Q: A tryptophan sits at one end of this site on HAL3b, a plant phosphopantothenoylcysteine decarboxylase. How does a 91-residue minibinder meet it?

The target sequence: MAGSEPVSAEGESMAVDAAPRKPRILLAASGSVAAVKFANLCHCFSEWADVRAVSSSGSLHFIDRASMPKDVILYTDEDEWSSWKKLGDSVLHIELRKWADIMVIAPLSANTLGKIAGGLCDNLLTCIVRAWDYSKPFFVAPAMNTLMWNNPFTERHFISIDELGISLIPPVTKRLACGDYGNGAMAEPSTIYSTVRLFYESKAQQGRAVVTLR

The starting binder: MEALRREYRRQAVQTSKDAVKEVGYDGITDEELQEYAERMADESADEKFKQYEDVEELTPELERSVLMMMLADLFHLRRLVKSLAEAAKAQ

In silico complex, binder last:
């Protein structure tokens, strides 16, 4: 069972405390222009955690790999295909789900939301999700245009993934120059990071929540 | 817009109370739970509806968008309260 080694909020002073290992965060991007922020998200998490990244084909063109942290491996569908050609005994999506303590999909596109809600697994990312261990935290940060945001399927799919135990990080609304509101914009990377870390550290500090509630 | 905010607050109060009950945390009285739930709901509503403070017309399209945001924020709030209640119960 995973989840054996939560890491404290400290990431810098290892020699003094004999600190536990860092949490292992699997960060994933699906097809949205919000993926231009993905490298920043990886930088945020890398200060606190060991990070591995996954990109769907739809988001890969938005990710500036040169700006990614040097120690973060970015896996793609091509990597899974290549892995299967080598005797087929090492399955990448299984290895990644075993490695991860926490999964975060940011951006979560309307398309990938629908695939997850329907149980489809037709690429590396959705195969990881289809094999996910729901005793481990799993967060998504949606990103879609307003027309998709308002679509009845978005509501149905949010209900479905919530029932699966997936934690939703709400998008934001931005006021456009024309006076309209752009709904469904992804939460800022810093908000995504602080949210995930808060939930993780709350579990690590069991016994303190009553004081926080009051 | 104000009617939507009031409905969100009402649902957020109930969502918080239901989350604590679902976890089975019994270290809080019903009165204390109500006060906590109202505080969480007020804070959440203040934060989330600030995005709409300059709205002059609530078109049907904007209303749908706000209802979707309310749904997303209620799911988020429920998980936050569950996490805190689970931590409290583990004492």
């Amino acid at each position: 069972m995973a989840g054996s080694e939560p890491v404290s909020a400290e990431g810098e002073s290892m020699a003094v405390d004999a600190a536990p290992r860092k949490p292992r965060i699997l960060l994933a991007a699906s097809g949205s222009v919000a993926a231009v922020k993905f490298a920043n998200l990886c930088h945020c998490f890398s200060e606190w955690a060991d990070v591995r990244a996954v990109s769907s084909s739809g988001s890969l063109h938005f990710i500036d790999r040169a700006s990614m942290p040097k120690d973060v491996i970015l896996y793609t569908d091509e990597d899974e295909w290549s892995s299967w050609k080598k005797l087929g005994d090492s399955v990448l999506h299984i290895e990644l789900r075993k490695w991860a303590d926490i999964m975060v999909i940011a951006p979560l596109s309307a398309n990938t939301l629908g695939k997850i809600a329907g149980g489809l697994c037709d690429n590396l990312l959705t195969c990881i999700v289809r094999a996910w261990d729901y005793s481990k935290p799993f967060f998504v940060a949606p990103a879609m245009n307003t027309l998709m945001w308002n679509n009845p399927f978005t509501e149905r799919h949010f209900i479905s993934i919530d029932e699966l135990g997936i934690s939703l990080i709400p998008p934001v609304t931005k006021r456009l120059a024309c006076g309209d509101y752009g709904n469904g914009a992804m939460a800022e990377p810093s908000t995504i990071y602080s949210t995930v870390r808060l939930f993780y550290e709350s579990k690590a500090q069991q016994g303190r929540a009553v004081v926080t509630l009051r | 817009m104000e009617a939507l905010r009031r409905e969100y607050r009402r649902q957020a109060v109930q969502t918080s109370k239901d989350a604590v009950k679902e976890v089975g945390y019994d270290g809080i009285t019903d009165e204390e739970l109500q006060e906590y739930a109202e505080r969480m709901a007020d804070e959440s509503a203040d934060e989330k509806f600030k995005q709409y403070e300059d709205v002059e017309e609530l078109t049907p399209e904007l209303e749908r968008s706000v209802l979707m945001m309310m749904l997303a924020d209620l799911f988020h709030l429920r998980r936050l309260v569950k996490s805190l209640a689970e931590a409290a119960k583990a004492q």

A: All structures and binding effects here are computed estimates, not measurements. The binder's third helix runs from that tryptophan, the target's Trp149, past Phe158, Pro170 and Phe199 toward the target's tail. A binder loop reaches the target's Thr173, Arg175 and Tyr181. Each candidate is compared with the parent, the best design so far.

Q: Compare the M68V and F75H candidate with the parent. Which is predicted to bind more tightly?

A: The parent, by far. Its Met68 lies against the target's Trp149, Thr154, Glu155 and Phe158, while its Phe75 covers Phe158, Ile159 and Asp162. The candidate has no reliable pose. Valine is shorter and histidine more polar, so either could leave this largely hydrophobic patch poorly covered.

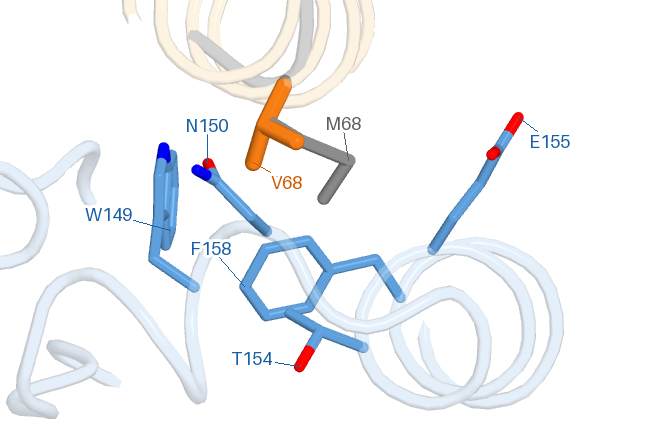
M68V on the parent's pose near Trp149 and Phe158, with the old side chain gray, the new one orange and target residues blue. The close-ups each come from a single predicted structure, whose polar contacts are dashed; the text goes by what most predictions agree on, which may be fewer bonds.

Q: True or false: L71R with A88D is predicted to bind less tightly than the parent.

A: True, much less tightly, and its placement is uncertain. In the parent, Leu71 rests against the target's Glu155 and Ala88 against Val210. Arginine might seem a natural partner for glutamate, but any benefit fails to show. A charge beside Val210 could be costly, though the edits cannot be separated.

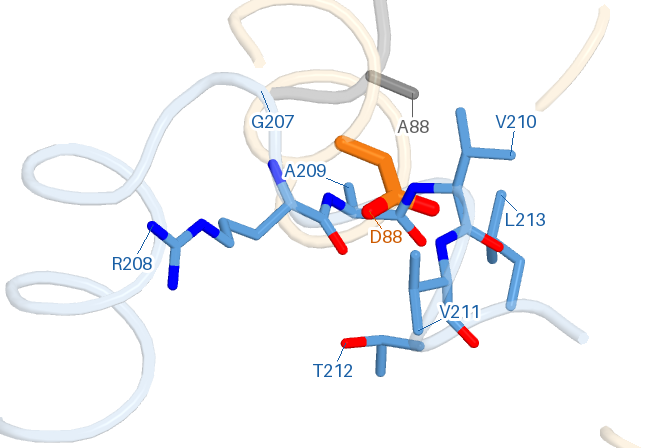
A88D on the parent's pose, beside the target's Val210 and Leu213.

Q: What do R64I and A87V do to predicted binding?

A: They weaken it greatly. The binder's Arg64 forms a salt bridge with the target's Glu155 and a hydrogen bond to the Asn150 backbone. Isoleucine still touches Asn150 but can make neither bond, and the binder's Ser65 also loses its backbone bond to Asn150. Val87 gains contact with the target's Gln206, probably little compensation.

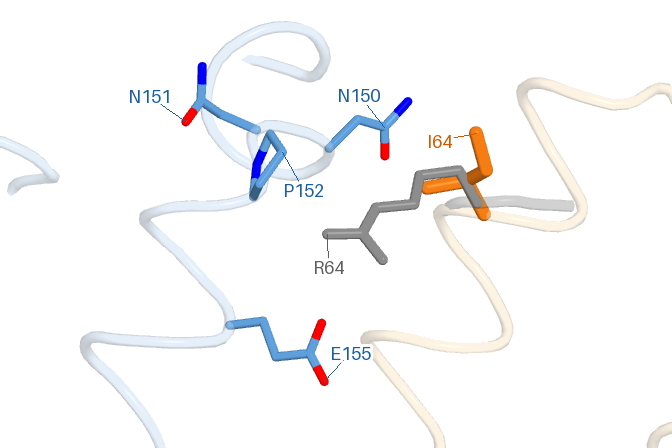
R64I beside the target's Asn150 and Glu155.

Q: Between the parent and a candidate with R64L and F75Y, which should bind more tightly?

A: The parent is strongly favored, and the candidate finds no dependable pose. Leucine cannot replace Arg64's polar bonds, and tyrosine adds a hydroxyl where Phe75 meets the target's Phe158 and Ile159. Either could contribute.

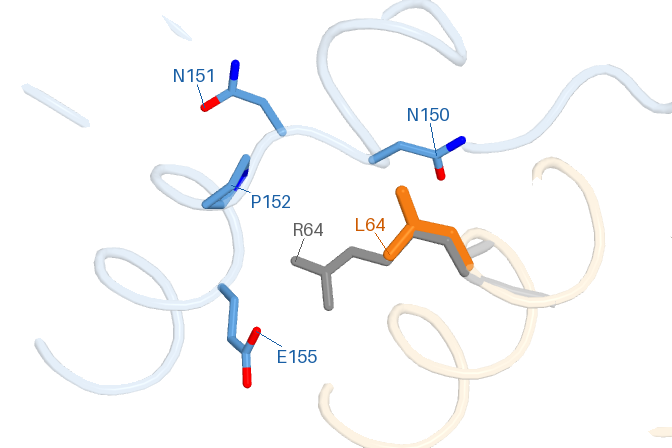
R64L on the parent's pose, near the target's Asn150 and Glu155.

Q: True or false: A72Y with Q91Y lowers predicted binding.

A: True, sharply, with no trustworthy pose. The binder's Ala72 only grazes the target's Trp149, Leu168 and Pro170, but light contact need not mean room for a ring. Q91Y also replaces a terminal residue that touches the target's Val210 and bonds to the Gly207 backbone.

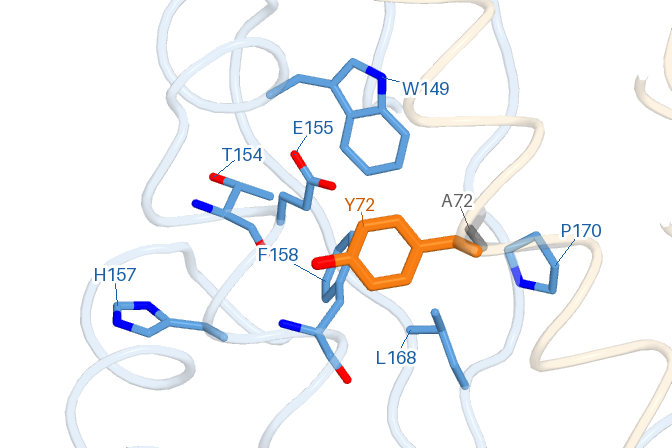
A72Y on the parent's pose, among the target's Trp149, Phe158, Leu168 and Pro170.

Q: How do L84E and A87M affect binding?

A: Predicted binding holds steady. The binder's Leu84 sits against the target's Leu213, whereas glutamate merely brushes it and Thr212. Met87 reaches the target's Ser202, which alanine hardly touches. These changes may cancel, or this end of the helix may matter little. The parent stays.

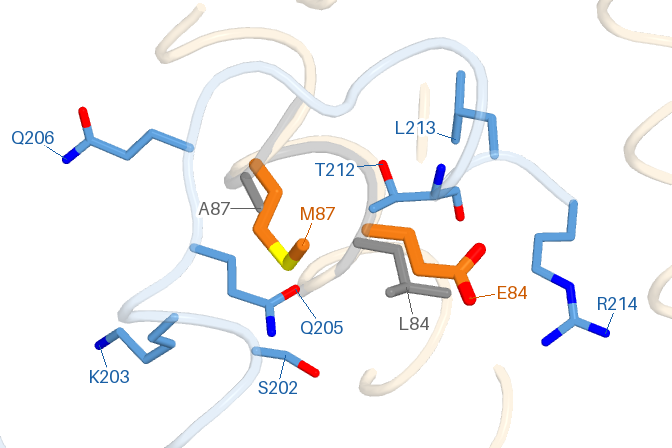
A87M and L84E near the target's Ser202, Thr212 and Leu213.

Q: Which is expected to bind more tightly, the parent or the R64S and M68Y candidate?

A: The parent, by a wide margin, and the candidate's position is unresolved. Serine is uncharged and too short to do Arg64's work at the target's Glu155. A rigid tyrosine may also fit poorly where the flexible Met68 settles between Trp149 and Phe158.

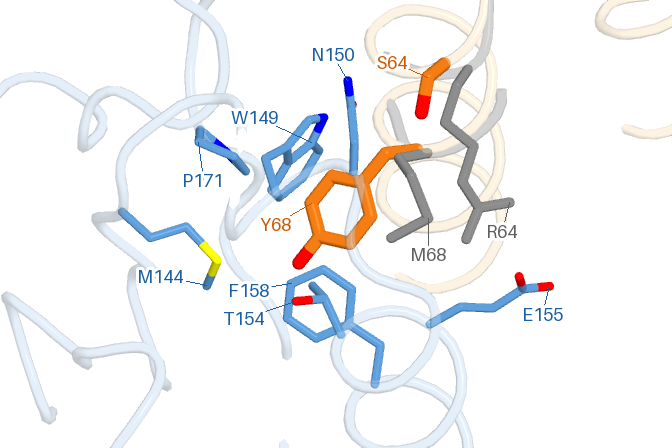
M68Y and R64S on the parent's pose, near the target's Trp149, Asn150, Glu155 and Phe158.

Q: True or false: A72M with A90V is predicted to loosen binding.

A: True, greatly, and no convincing pose emerges. The binder's Ala90 only skims the target's Gln206, while Ala72 faces Trp149, Leu168 and Pro170 in the middle of the interface. Both larger residues at position 72 accompany large losses, suggesting a tight space, although neither appears alone.

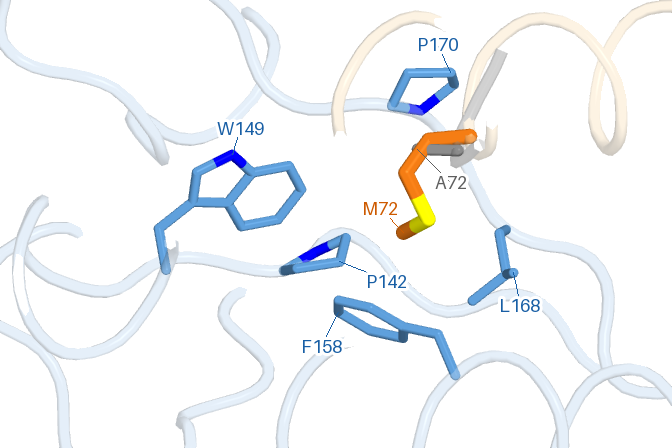
A72M among the target's Trp149, Phe158, Leu168 and Pro170.

Q: What happens to binding with F75M and L80Q?

A: It is predicted to fall steeply. Met75 keeps the phenylalanine's contacts with the target's Phe158, Ile159 and Asp162, but Gln80 gives up Leu80's hold on Phe199. The binder's Glu61 also loses its backbone bond to Asn150, and Leu84 leaves Leu213, while Gln51 gains a bond to Thr173. The polar residue at position 80 is the likelier cause, since an aromatic face suits a hydrophobic partner.

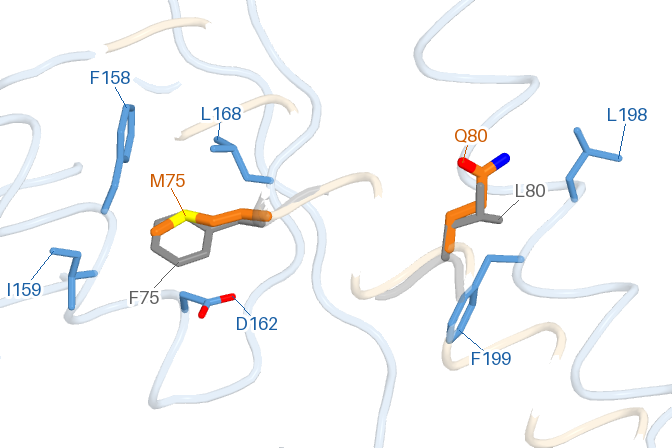
F75M and L80Q with the target's Phe158, Ile159, Asp162 and Phe199.

Q: Set R64E with R78S against the parent. Which has the stronger predicted binding?

A: The parent, by a long way, and the candidate cannot be placed with confidence. The edits remove the arginines that pair with the target's Glu155 and Asp162, and Glu64 would put like charges together. Every replacement of Arg64 so far comes with a large loss, which suggests it matters, though each has a companion edit.

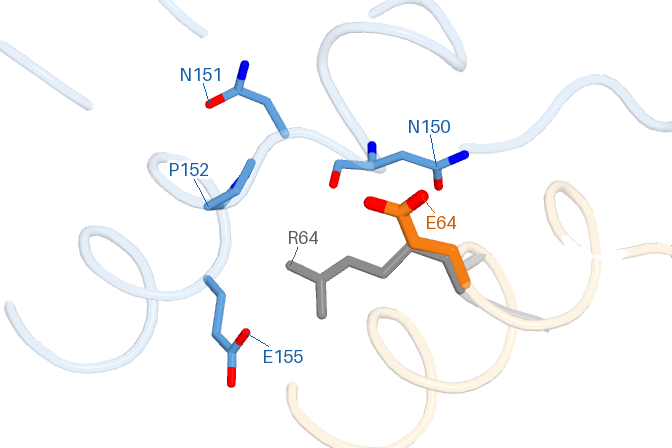
R64E on the parent's pose, beside the target's Asn150 and Glu155.

Q: True or false: Q51H with D73H is predicted to bind less tightly than the parent.

A: False; it is predicted to bind far more tightly, and becomes the parent. His51 rests on the target's Thr173, replacing glutamine's hydrogen bond to that residue's backbone. His73 touches Pro170 as aspartate does, but a mostly neutral ring probably suits proline better than a carboxylate. The binder's Tyr52 gains contact with Tyr181 and a bond to Asn183, and Ala87 meets Ser202. Ser65 loses some contact with Asn150 and Asn183, and Met69 leaves Trp149. Neither edit can take sole credit.

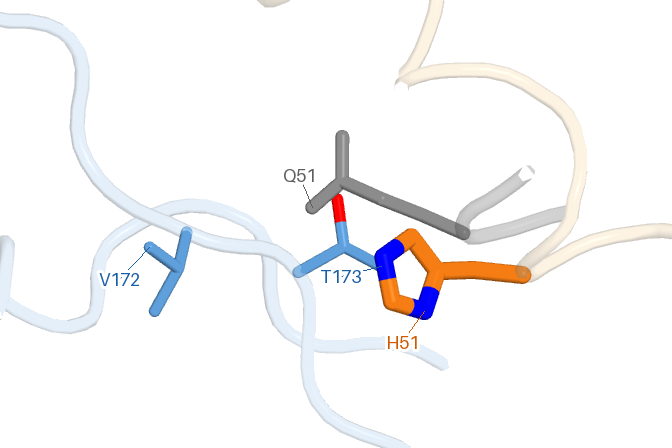
Q51H beside the target's Val172 and Thr173.

Q: What effect do F75L and H76F have?

A: They strengthen predicted binding, and both carry forward. Leu75 keeps the target's Phe158 and Asp162 but loses Ile159. Phe76 gives up histidine's bond to the Leu168 backbone, retains Pro170 and Phe199, and adds Thr195. The binder's Ala87 loses contact with Val211. Fuller hydrophobic coverage at position 76 may explain the gain, and position 75 evidently need not be aromatic.

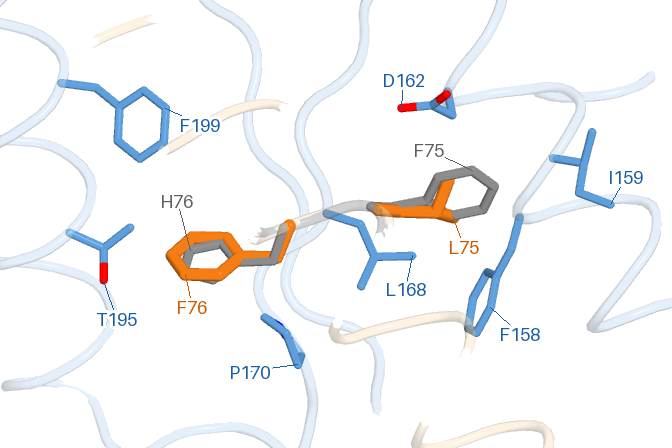
H76F and F75L with the target's Phe158, Pro170, Thr195 and Phe199.

Q: Compare K48I plus V66I with the parent. Which should bind more tightly?

A: The candidate is predicted to, and it becomes the parent. Direct contacts do not explain this: position 48 has no lasting contact with the target, and position 66 only grazes Asn183, before and after. Elsewhere, the binder's Met69 gains Trp149 and Pro171, and Arg39 bonds to the target's Arg214 backbone. The isoleucines may adjust how the binder's helices sit together.

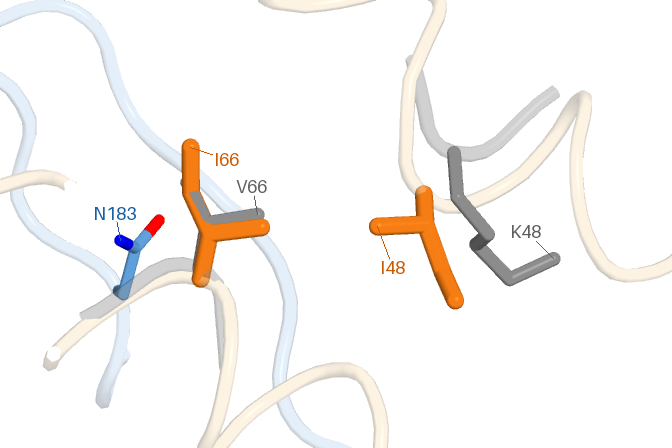
V66I and K48I, shown with the target's Asn183.

Q: True or false: M68K with R79V reduces predicted binding.

A: True, so the parent stays. Lys68 keeps the target's Trp149 and Thr154 and bonds to the Asn150 backbone, but loses Glu155 and Phe158. The binder's Glu61 and Arg64 lose their bonds to Asn150. Val79 keeps only Phe199, giving up arginine's salt bridge and hydrogen bond with Asp162 and its contact with Gly165 and Ser167. New contacts from the binder's Ser65, Leu71 and Ala72 apparently fall short of compensating.

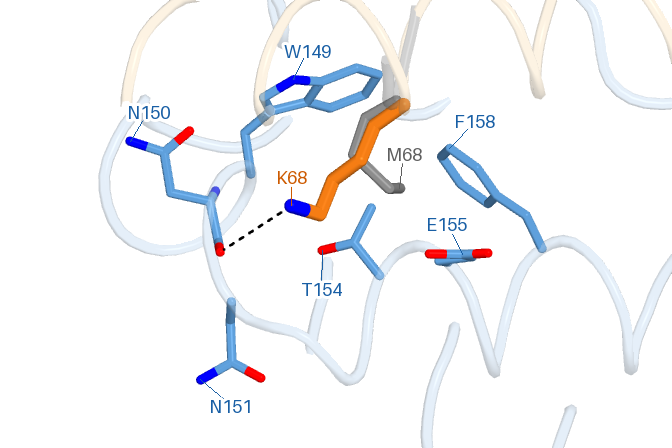
M68K among the target's Trp149, Asn150, Thr154, Glu155 and Phe158.

Q: What do Y52M and E61M do to binding?

A: Nothing notable in the prediction, and neither is kept. Met52 still touches the target's Thr173 but loses tyrosine's hydrogen bonds to Thr173 and Asn183 and its contact with Tyr181. The binder's His51 also leaves Thr173. Met61 keeps the backbone bond to Asn150 and adds contact with Leu147, while the binder's Arg39 settles against Arg214. Gains may offset losses.

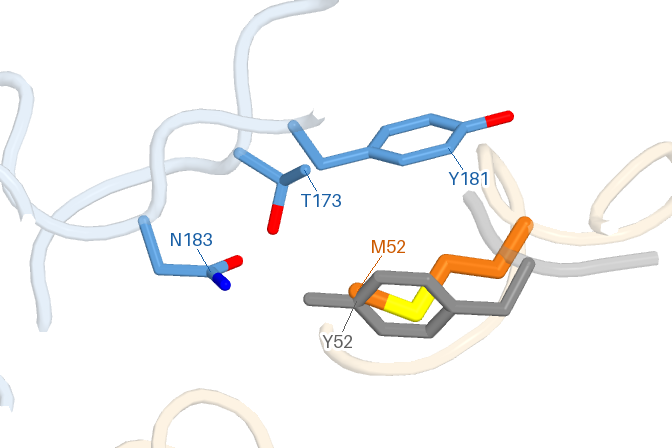
Y52M near the target's Thr173, Tyr181 and Asn183.

Q: Which design is best overall?

A: The one carrying K48I, Q51H, V66I, D73H, F75L and H76F. It is predicted to bind far more tightly than the start, with a confidently modelled interface.

Its sequence: MEALRREYRRQAVQTSKDAVKEVGYDGITDEELQEYAERMADESADEIFKHYEDVEELTPELERSILMMMLAHLLFLRRLVKSLAEAAKAQ

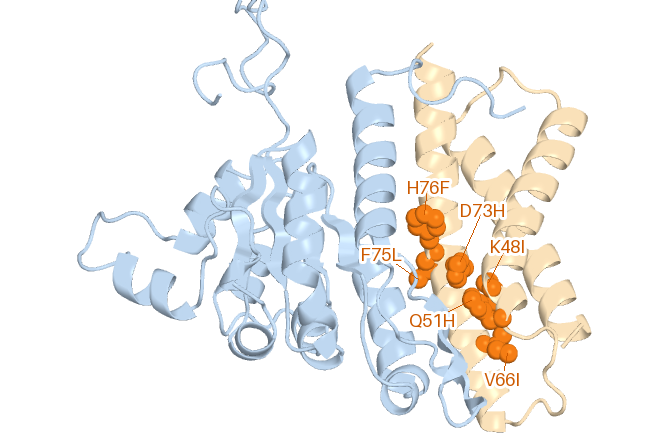
The whole final complex, with the target pale blue, the binder pale orange and side chains that differ from the start as orange spheres.

Q: What does this target want from a binder?

A: The predictions favor a helix with a hydrophobic face flanked by arginines. The binder's Met68 and Met69 cover the target's Trp149, Leu75 meets Phe158, His73 and Phe76 lie on Pro170, and Phe76 and Leu80 cover Phe199. Arg64 pairs with the target's Glu155, and Arg78 and Arg79 with Asp162. Histidine at binder position 51, by Thr173, and isoleucines at 48 and 66 belong to favorable pairs, while positions 52, 61, 84 and 87 seem more tolerant.

The predictions argue against replacing Arg64 or Met68, stripping the arginines from around Asp162, enlarging Ala72 or making position 80 polar. Because all edits come in pairs, these preferences for single positions remain inferences.